Interviewer: The target is an ATP-binding protein from Bacillota. Where is the site?

Designer: On a mostly helical surface with both charged and nonpolar residues. All structures and binding effects here are computed predictions, not laboratory measurements.

Interviewer: The target sequence is: METVSLVIPSDPKYVTTLRLVTASIARKMGFDIEAVDDLRVCVSEAVNYLFPFNDQIQVKFSEEEDRIVITIIAKAPFDDSKEGRLHRMIMESLLDGVEDREDGLVLSKGL

The starting binder, a nanobody numbered sequentially along its chain, is: QVQLQESGGGLVQAGGSLRLSCAASGNLDSLYLLGWYRQAPGKEREFVAAIFRGRITLYADSVKGRFTISRDNAKNTVYLQMNSLKPEDTAVYYCASFLDKYWGQGTQVTVSS

Predicted structure:
């Protein structure tokens, strides 16, 4: 099982880099353009929400059979606030899985 | 940089209808997820509706069935059709780019009883 890992400072200017890495990996896995756009959006949404709580964020990309799995390692205070629920609703509309963990968030989407 | 310009606000009687427009420009990411917030005096800004490149729509519970969001991709213009308006809908309505966390100047909607 191979993973690609990226660590970025919590600074909006690096979100574009994260989007490019996400798009590159998703394209190589065989996702179509619409799915690649959905993945870029969700990774951006998750990371932008987490920036205020973290000095840096680690993002791991892996493949499980025919699924991309994106593991975000960060302090992740997803709660029942209106803002938190909107972020969650957006991601759940676009992905197959959105899983909260003690140390972050796991996003997944099948081919 | 994203640019958002709202229009179509005004005064309308309860039970009436109004259509808001938002002319949007920017890169593909900025225009991917557009929609509307609103803010009534003395209240926090609240989500109203969003549209994902014209294929998936989301609504706040308070407006479901009364409001419809739509998008003209050729013009990059987002519309909010507001029917069966209530005094509680009185607010400044802001067009928003959710990924940029950016919103426009707003347009006033006032619903009189």
């Amino acid at each position: 099982m191979e993973t690609v890992s990226l660590v970025i400072p919590s600074d909006p200017k690096y979100v574009t880099t994260l989007r490019l890495v996400t798009a590159s990996i998703a394209r190589k896995m065989g996702f179509d353009i619409e799915a690649v756009d959905d993945l870029r959006v969700c990774v951006s949404e998750a990371v932008n929400y987490l920036f205020p709580f973290n000095d840096q964020i680690q993002v791991k990309f892996s493949e499980e059979e025919d699924r991309i799995v994106i593991t975000i390692i960060a302090k992740a205070p997803f709660d029942d606030s209106k803002e938190g629920r909107l972020h969650r609703m957006i991601m759940e509309s676009l992905l197959d899985g959105v899983e909260d963990r003690e140390d972050g968030l796991v996003l997944s989407k099948g081919l | 940089q994203v640019q958002l310009q709202e229009s179509g606000g005004g005064l309308v009687q309860a039970g009436g209808s109004l259509r808001l427009s938002c002319a949007a420009s920017g890169n593909l990411d900025s225009l991917y997820l557009l929609g509307w917030y609103r803010q009534a005096p003395g209240k926090e800004r609240e989500f109203v509706a969003a549209i994902f490149r014209g294929r998936i729509t989301l609504y706040a519970d308070s407006v479901k069935g009364r409001f419809t969001i739509s998008r003209d991709n050729a013009k990059n213009t987002v519309y909010l059709q507001m029917n069966s308006l209530k005094p509680e809908d009185t607010a400044v309505y802001y067009c928003a780019s959710f990924l940029d966390k950016y919103w426009g100047q707003g347009t006033q909607v006032t619903v009189s009883s």

What happens with Gly54 to Ser and Leu58 to Met, in its CDR2 loop?

Designer: The starting design has no reliable pose to show contacts. This mutant far outperforms it in silico and becomes the template, the design we build on. Met58 lies against target Met89, Ile90 and Ser93, while Ser54 grazes target Glu34. Flexible methionine plausibly suits that largely nonpolar patch, but either change could be responsible.

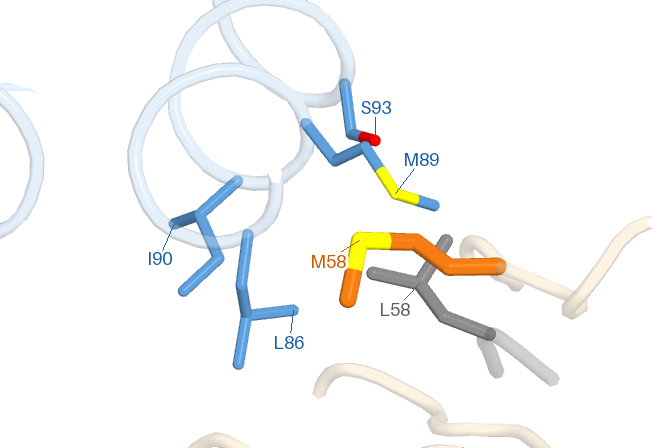
Leu58 to Met near target Met89, Ile90 and Ser93, with the old side chain gray, the new orange and target residues blue. Throughout, dashed lines are the polar contacts of just the one model drawn; the text counts only contacts that most of the models share.

Interviewer: And Phe52 to Met with Ser54 to His?

Designer: Phe52 rests on target Ile90, Ser93 and Leu94, and Ser54 brushes target Glu34. Predicted affinity decreases sharply, and no reliable pose remains. Losing the ring or crowding position 54 could explain it.

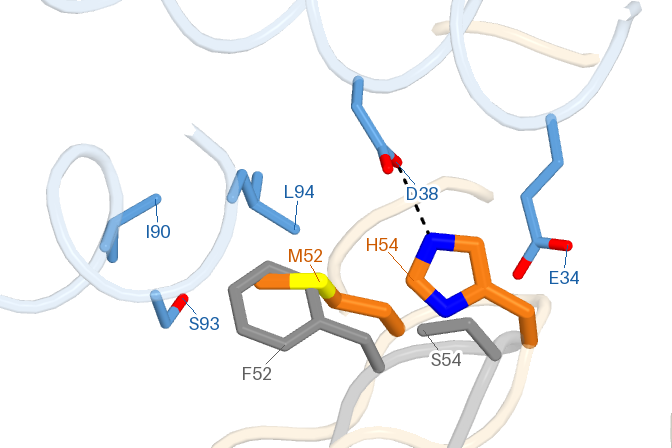
Phe52 to Met and Ser54 to His, near target Glu34, Ile90 and Leu94.

Interviewer: What about Phe98 to Ile, in CDR3?

Designer: Phe98 leans on target Leu86. The mutant outperforms the template in silico and replaces it. Ile98 only skims target Leu86 and Ile90, so contacts don't readily explain the gain.

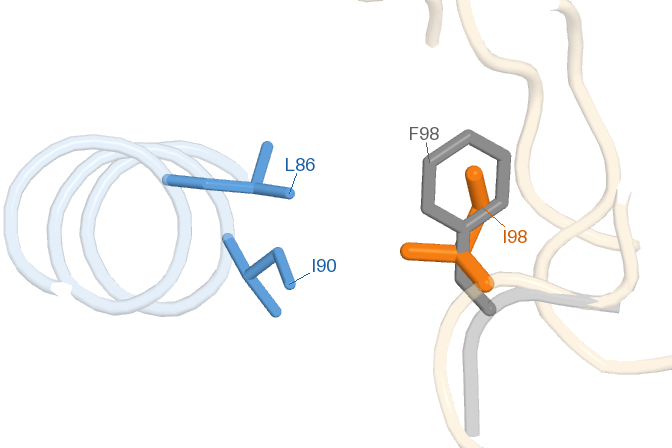
Phe98 to Ile, near target Leu86 and Ile90.

Interviewer: Tyr59 to Phe, in CDR2?

Designer: Tyr59 just reaches target Met89. Predicted affinity is essentially unchanged, so tyrosine stays. Phenylalanine makes the same glancing contact, suggesting the hydroxyl matters little.

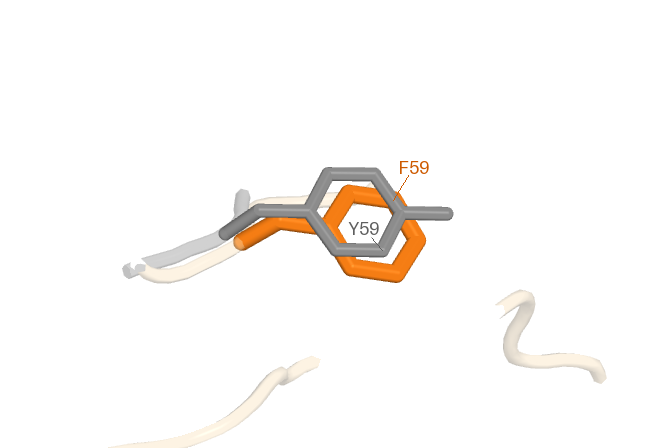
Tyr59 to Phe, with no target residue close enough to draw.

Interviewer: How does Leu99 to His fare?

Designer: This CDR3 leucine sits against target Val41 and Glu45. The mutant underperforms in silico. His99 hydrogen-bonds to Glu45 but leaves Val41, so the polar bond probably fails to repay the lost packing.

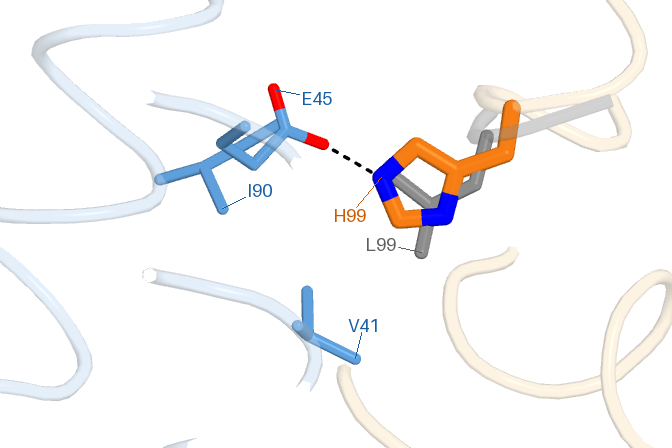
Leu99 to His, near target Val41 and Glu45.

Interviewer: In CDR1, what about Tyr32 to Gly with Leu33 to Phe?

Designer: Tyr32 hydrogen-bonds to target Asp38 and touches target Val41 and Leu94, while Leu33 meets target Ile90. Predicted affinity decreases greatly. Phe33 reaches Val41 and Ile90, but Gly32 holds no steady contact. Stripping away that side chain may be the cost, though the changes aren't separated.

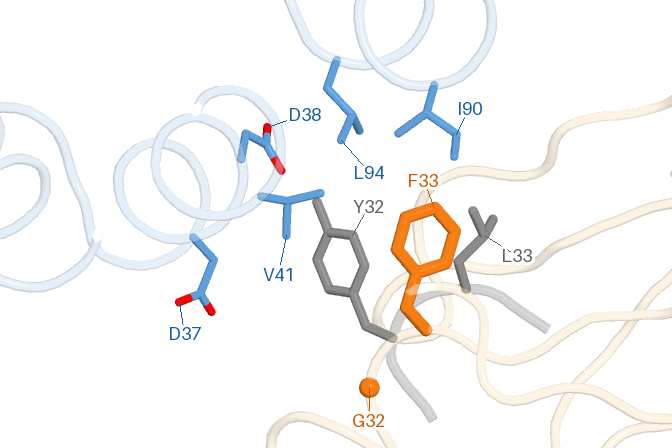
Tyr32 to Gly and Leu33 to Phe, near target Asp38, Val41 and Ile90.

Interviewer: Met58 to Tyr?

Designer: Met58 spans target Met89, Ile90 and Ser93. The mutant underperforms badly in silico, with no dependable pose. A rigid ring may not fit where methionine can bend.

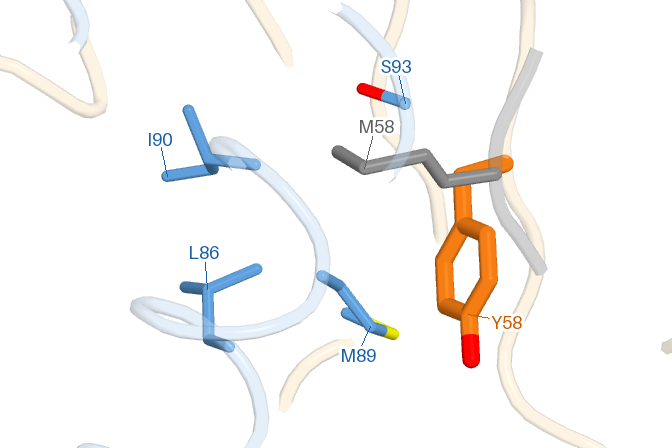
Met58 to Tyr, near target Met89, Ile90 and Ser93.

Interviewer: And Met58 to Phe?

Designer: Methionine covers that same patch, and replacing it brings a large decrease in predicted affinity. Phe58 retains only target Met89. Since this ring has no hydroxyl, shape looks like the problem for both aromatics.

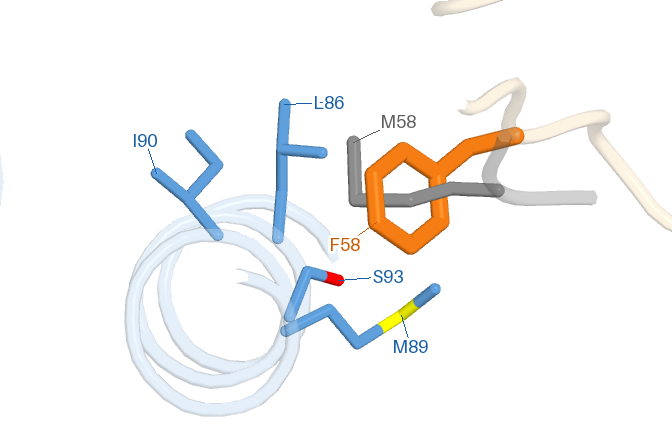
Met58 to Phe, near target Met89, Ile90 and Ser93.

Interviewer: What does Tyr32 to His do?

Designer: Tyr32 engages target Asp38, Val41 and Leu94. Predicted affinity decreases. His32 keeps Val41 but hydrogen-bonds to target Asp37 instead. Binder Asp29 also ends up near Asp37, where the like charges may repel.

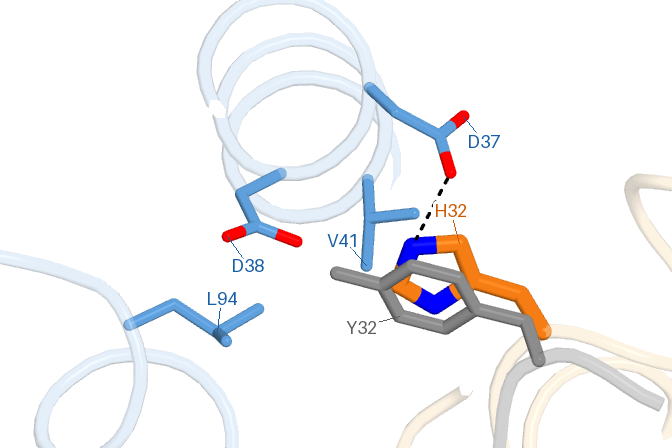
Tyr32 to His, near target Asp37, Asp38 and Val41.

Interviewer: Leu99 to Ile?

Designer: Leu99 contacts target Val41 and Glu45. In silico, the mutant underperforms by a wide margin. Ile99 keeps only Glu45. Like histidine it misses Val41, suggesting that leucine's particular shape matters here.

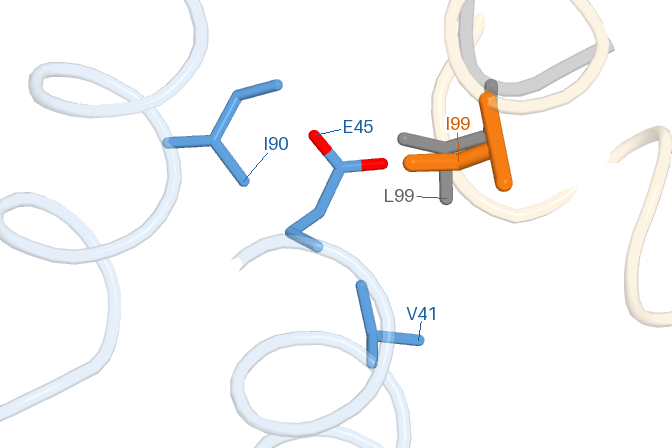
Leu99 to Ile, near target Val41 and Glu45.

Interviewer: How about Leu33 to Ala with Phe52 to Ile?

Designer: Both touch target Ile90, and Phe52 also meets target Ser93 and Leu94. The mutant underperforms in silico. Ala33 has no lasting contact, and Ile52 keeps Ile90 and Leu94 but not Ser93. Thinner nonpolar coverage from either change is a likely cause.

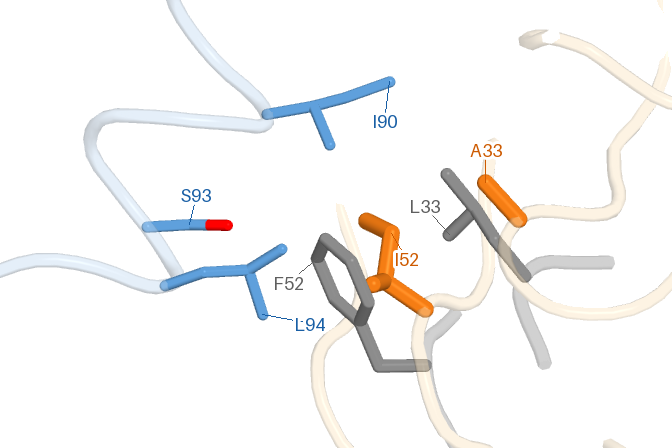
Leu33 to Ala and Phe52 to Ile, near target Ile90, Ser93 and Leu94.

Interviewer: And Tyr32 to Thr?

Designer: Tyrosine bonds to target Asp38 and lies against target Val41 and Leu94. Predicted affinity increases, and this becomes the template. Thr32 nestles against Asp38 and Val41. Binder Asp29 gains packing with target Arg19 and Val41, and binder Glu44 forms a salt bridge with target Lys82, although binder Phe52 leaves target Ile90 and Ser93. Compact threonine may let CDR1 settle closer while still offering contact that glycine cannot.

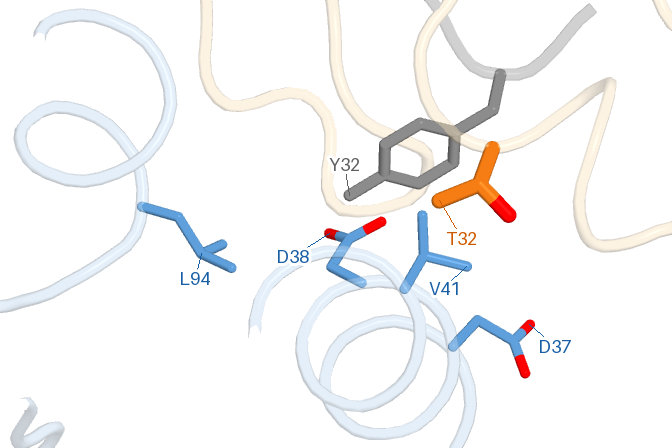
Tyr32 to Thr, near target Asp38, Val41 and Leu94.

Interviewer: What about Ser54 to Gly, restoring the starting residue?

Designer: In this template, Ser54 rests on target Glu34 and hydrogen-bonds to target Asp38 through both backbone and side chain. Predicted affinity decreases steeply. Gly54 makes no stable contact, and binder Asp29 loses its salt bridges to target Arg19 and Arg40. This isolates serine's contribution, which is probably to anchor the whole pose.

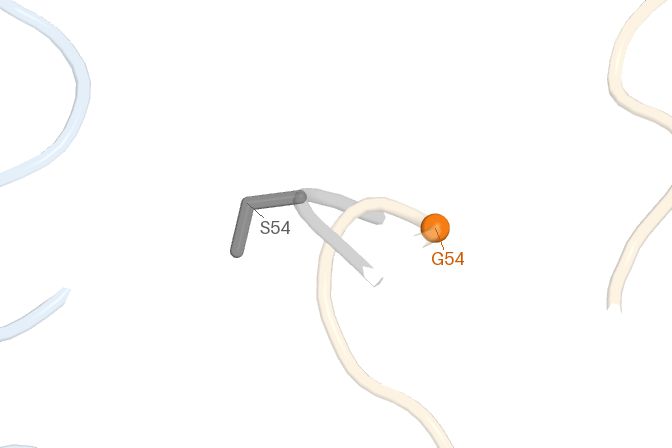
Ser54 to Gly, with the old binder laid onto the new pose and no target residue close enough to draw.

Interviewer: Asp29 to Asn together with Phe52 to Tyr?

Designer: Asp29 pairs with target Arg19 and Arg40 and touches target Val41, while Phe52 now sits on target Asp38 and Leu94. The mutant underperforms heavily in silico. Tyr52 adds a hydrogen bond to Asp38, but Asn29 merely brushes Arg40. The lost charge is a plausible cause, though tyrosine may contribute.

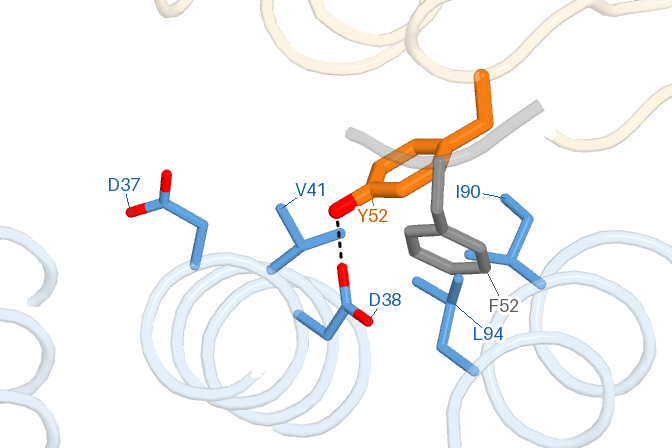
Phe52 to Tyr, near target Asp38 and Leu94.

Interviewer: How does Thr32 to Ile turn out?

Designer: Thr32 touches target Asp38 and Val41. There is a large decrease in predicted affinity. Ile32 keeps only Val41, and binder Asp29 loses its contact with that valine. A bulkier side chain without a hydroxyl probably sits poorly beside the charged Asp38.

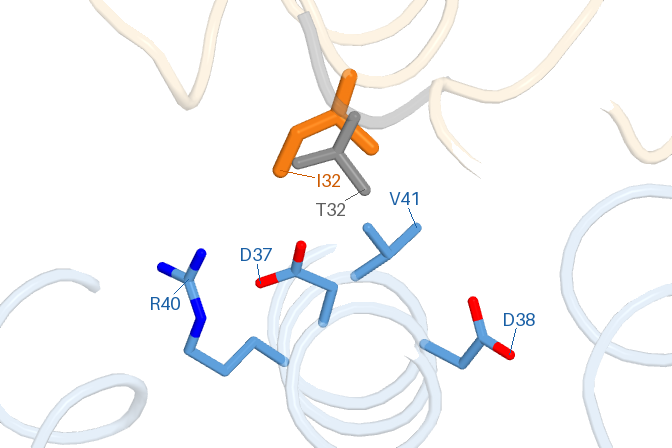
Thr32 to Ile, near target Asp38 and Val41.

Interviewer: And Asp29 to Tyr?

Designer: Asp29 lies against target Arg19 and Val41, with salt bridges to target Arg19 and Arg40. The mutant greatly underperforms in silico. Tyr29 preserves the packing but not the bridges, which points to the negative charge as the important feature.

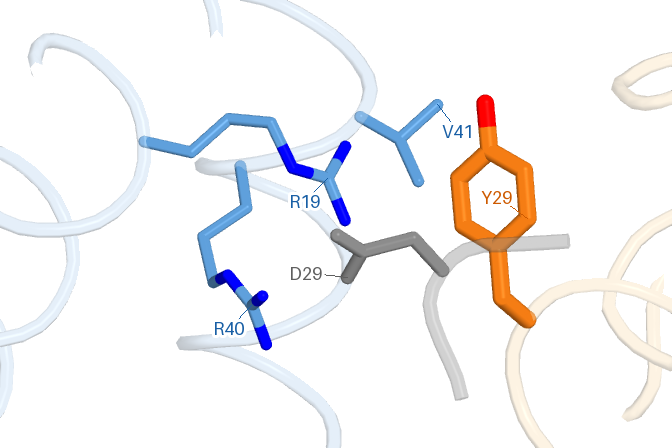
Asp29 to Tyr, near target Arg19, Arg40 and Val41.

Interviewer: Which design comes out best overall?

Designer: The one carrying Tyr32 to Thr, Gly54 to Ser, Leu58 to Met and Phe98 to Ile. It far outperforms the start in silico, with a confidently predicted interface. Its sequence is: QVQLQESGGGLVQAGGSLRLSCAASGNLDSLTLLGWYRQAPGKEREFVAAIFRSRITMYADSVKGRFTISRDNAKNTVYLQMNSLKPEDTAVYYCASILDKYWGQGTQVTVSS

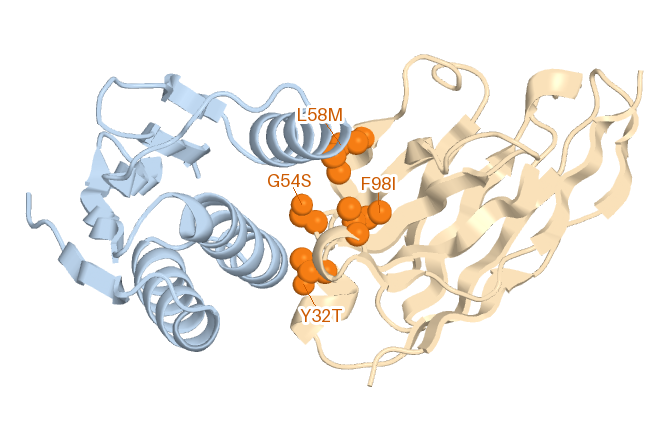
The final complex, with the target pale blue, the binder pale orange and side chains that differ from the start as orange spheres.

Interviewer: So what does this target want from a binder?

Designer: The predictions favor well-fitted nonpolar side chains over target Leu86, Met89, Ile90 and Leu94, supplied by binder Leu33, Phe47, Phe52, Ile56 and the flexible Met58. In CDR3, they prefer isoleucine to phenylalanine at 98, and leucine at 99, against target Glu45.

On the charged part of the site, they favor a negative residue at binder position 29 for target Arg19 and Arg40, and small hydroxyl-bearing residues, Thr32 and Ser54, beside target Asp38. The modelled interface also pairs binder Arg53, Glu44 and Lys101 with target Asp37, Lys82 and Glu83 respectively, though no mutant tests these directly.

In the binder, the predictions argue against aromatic rings at 58, glycine at 54, larger side chains than threonine at 32, histidine or isoleucine at 99, and losing the charge at 29.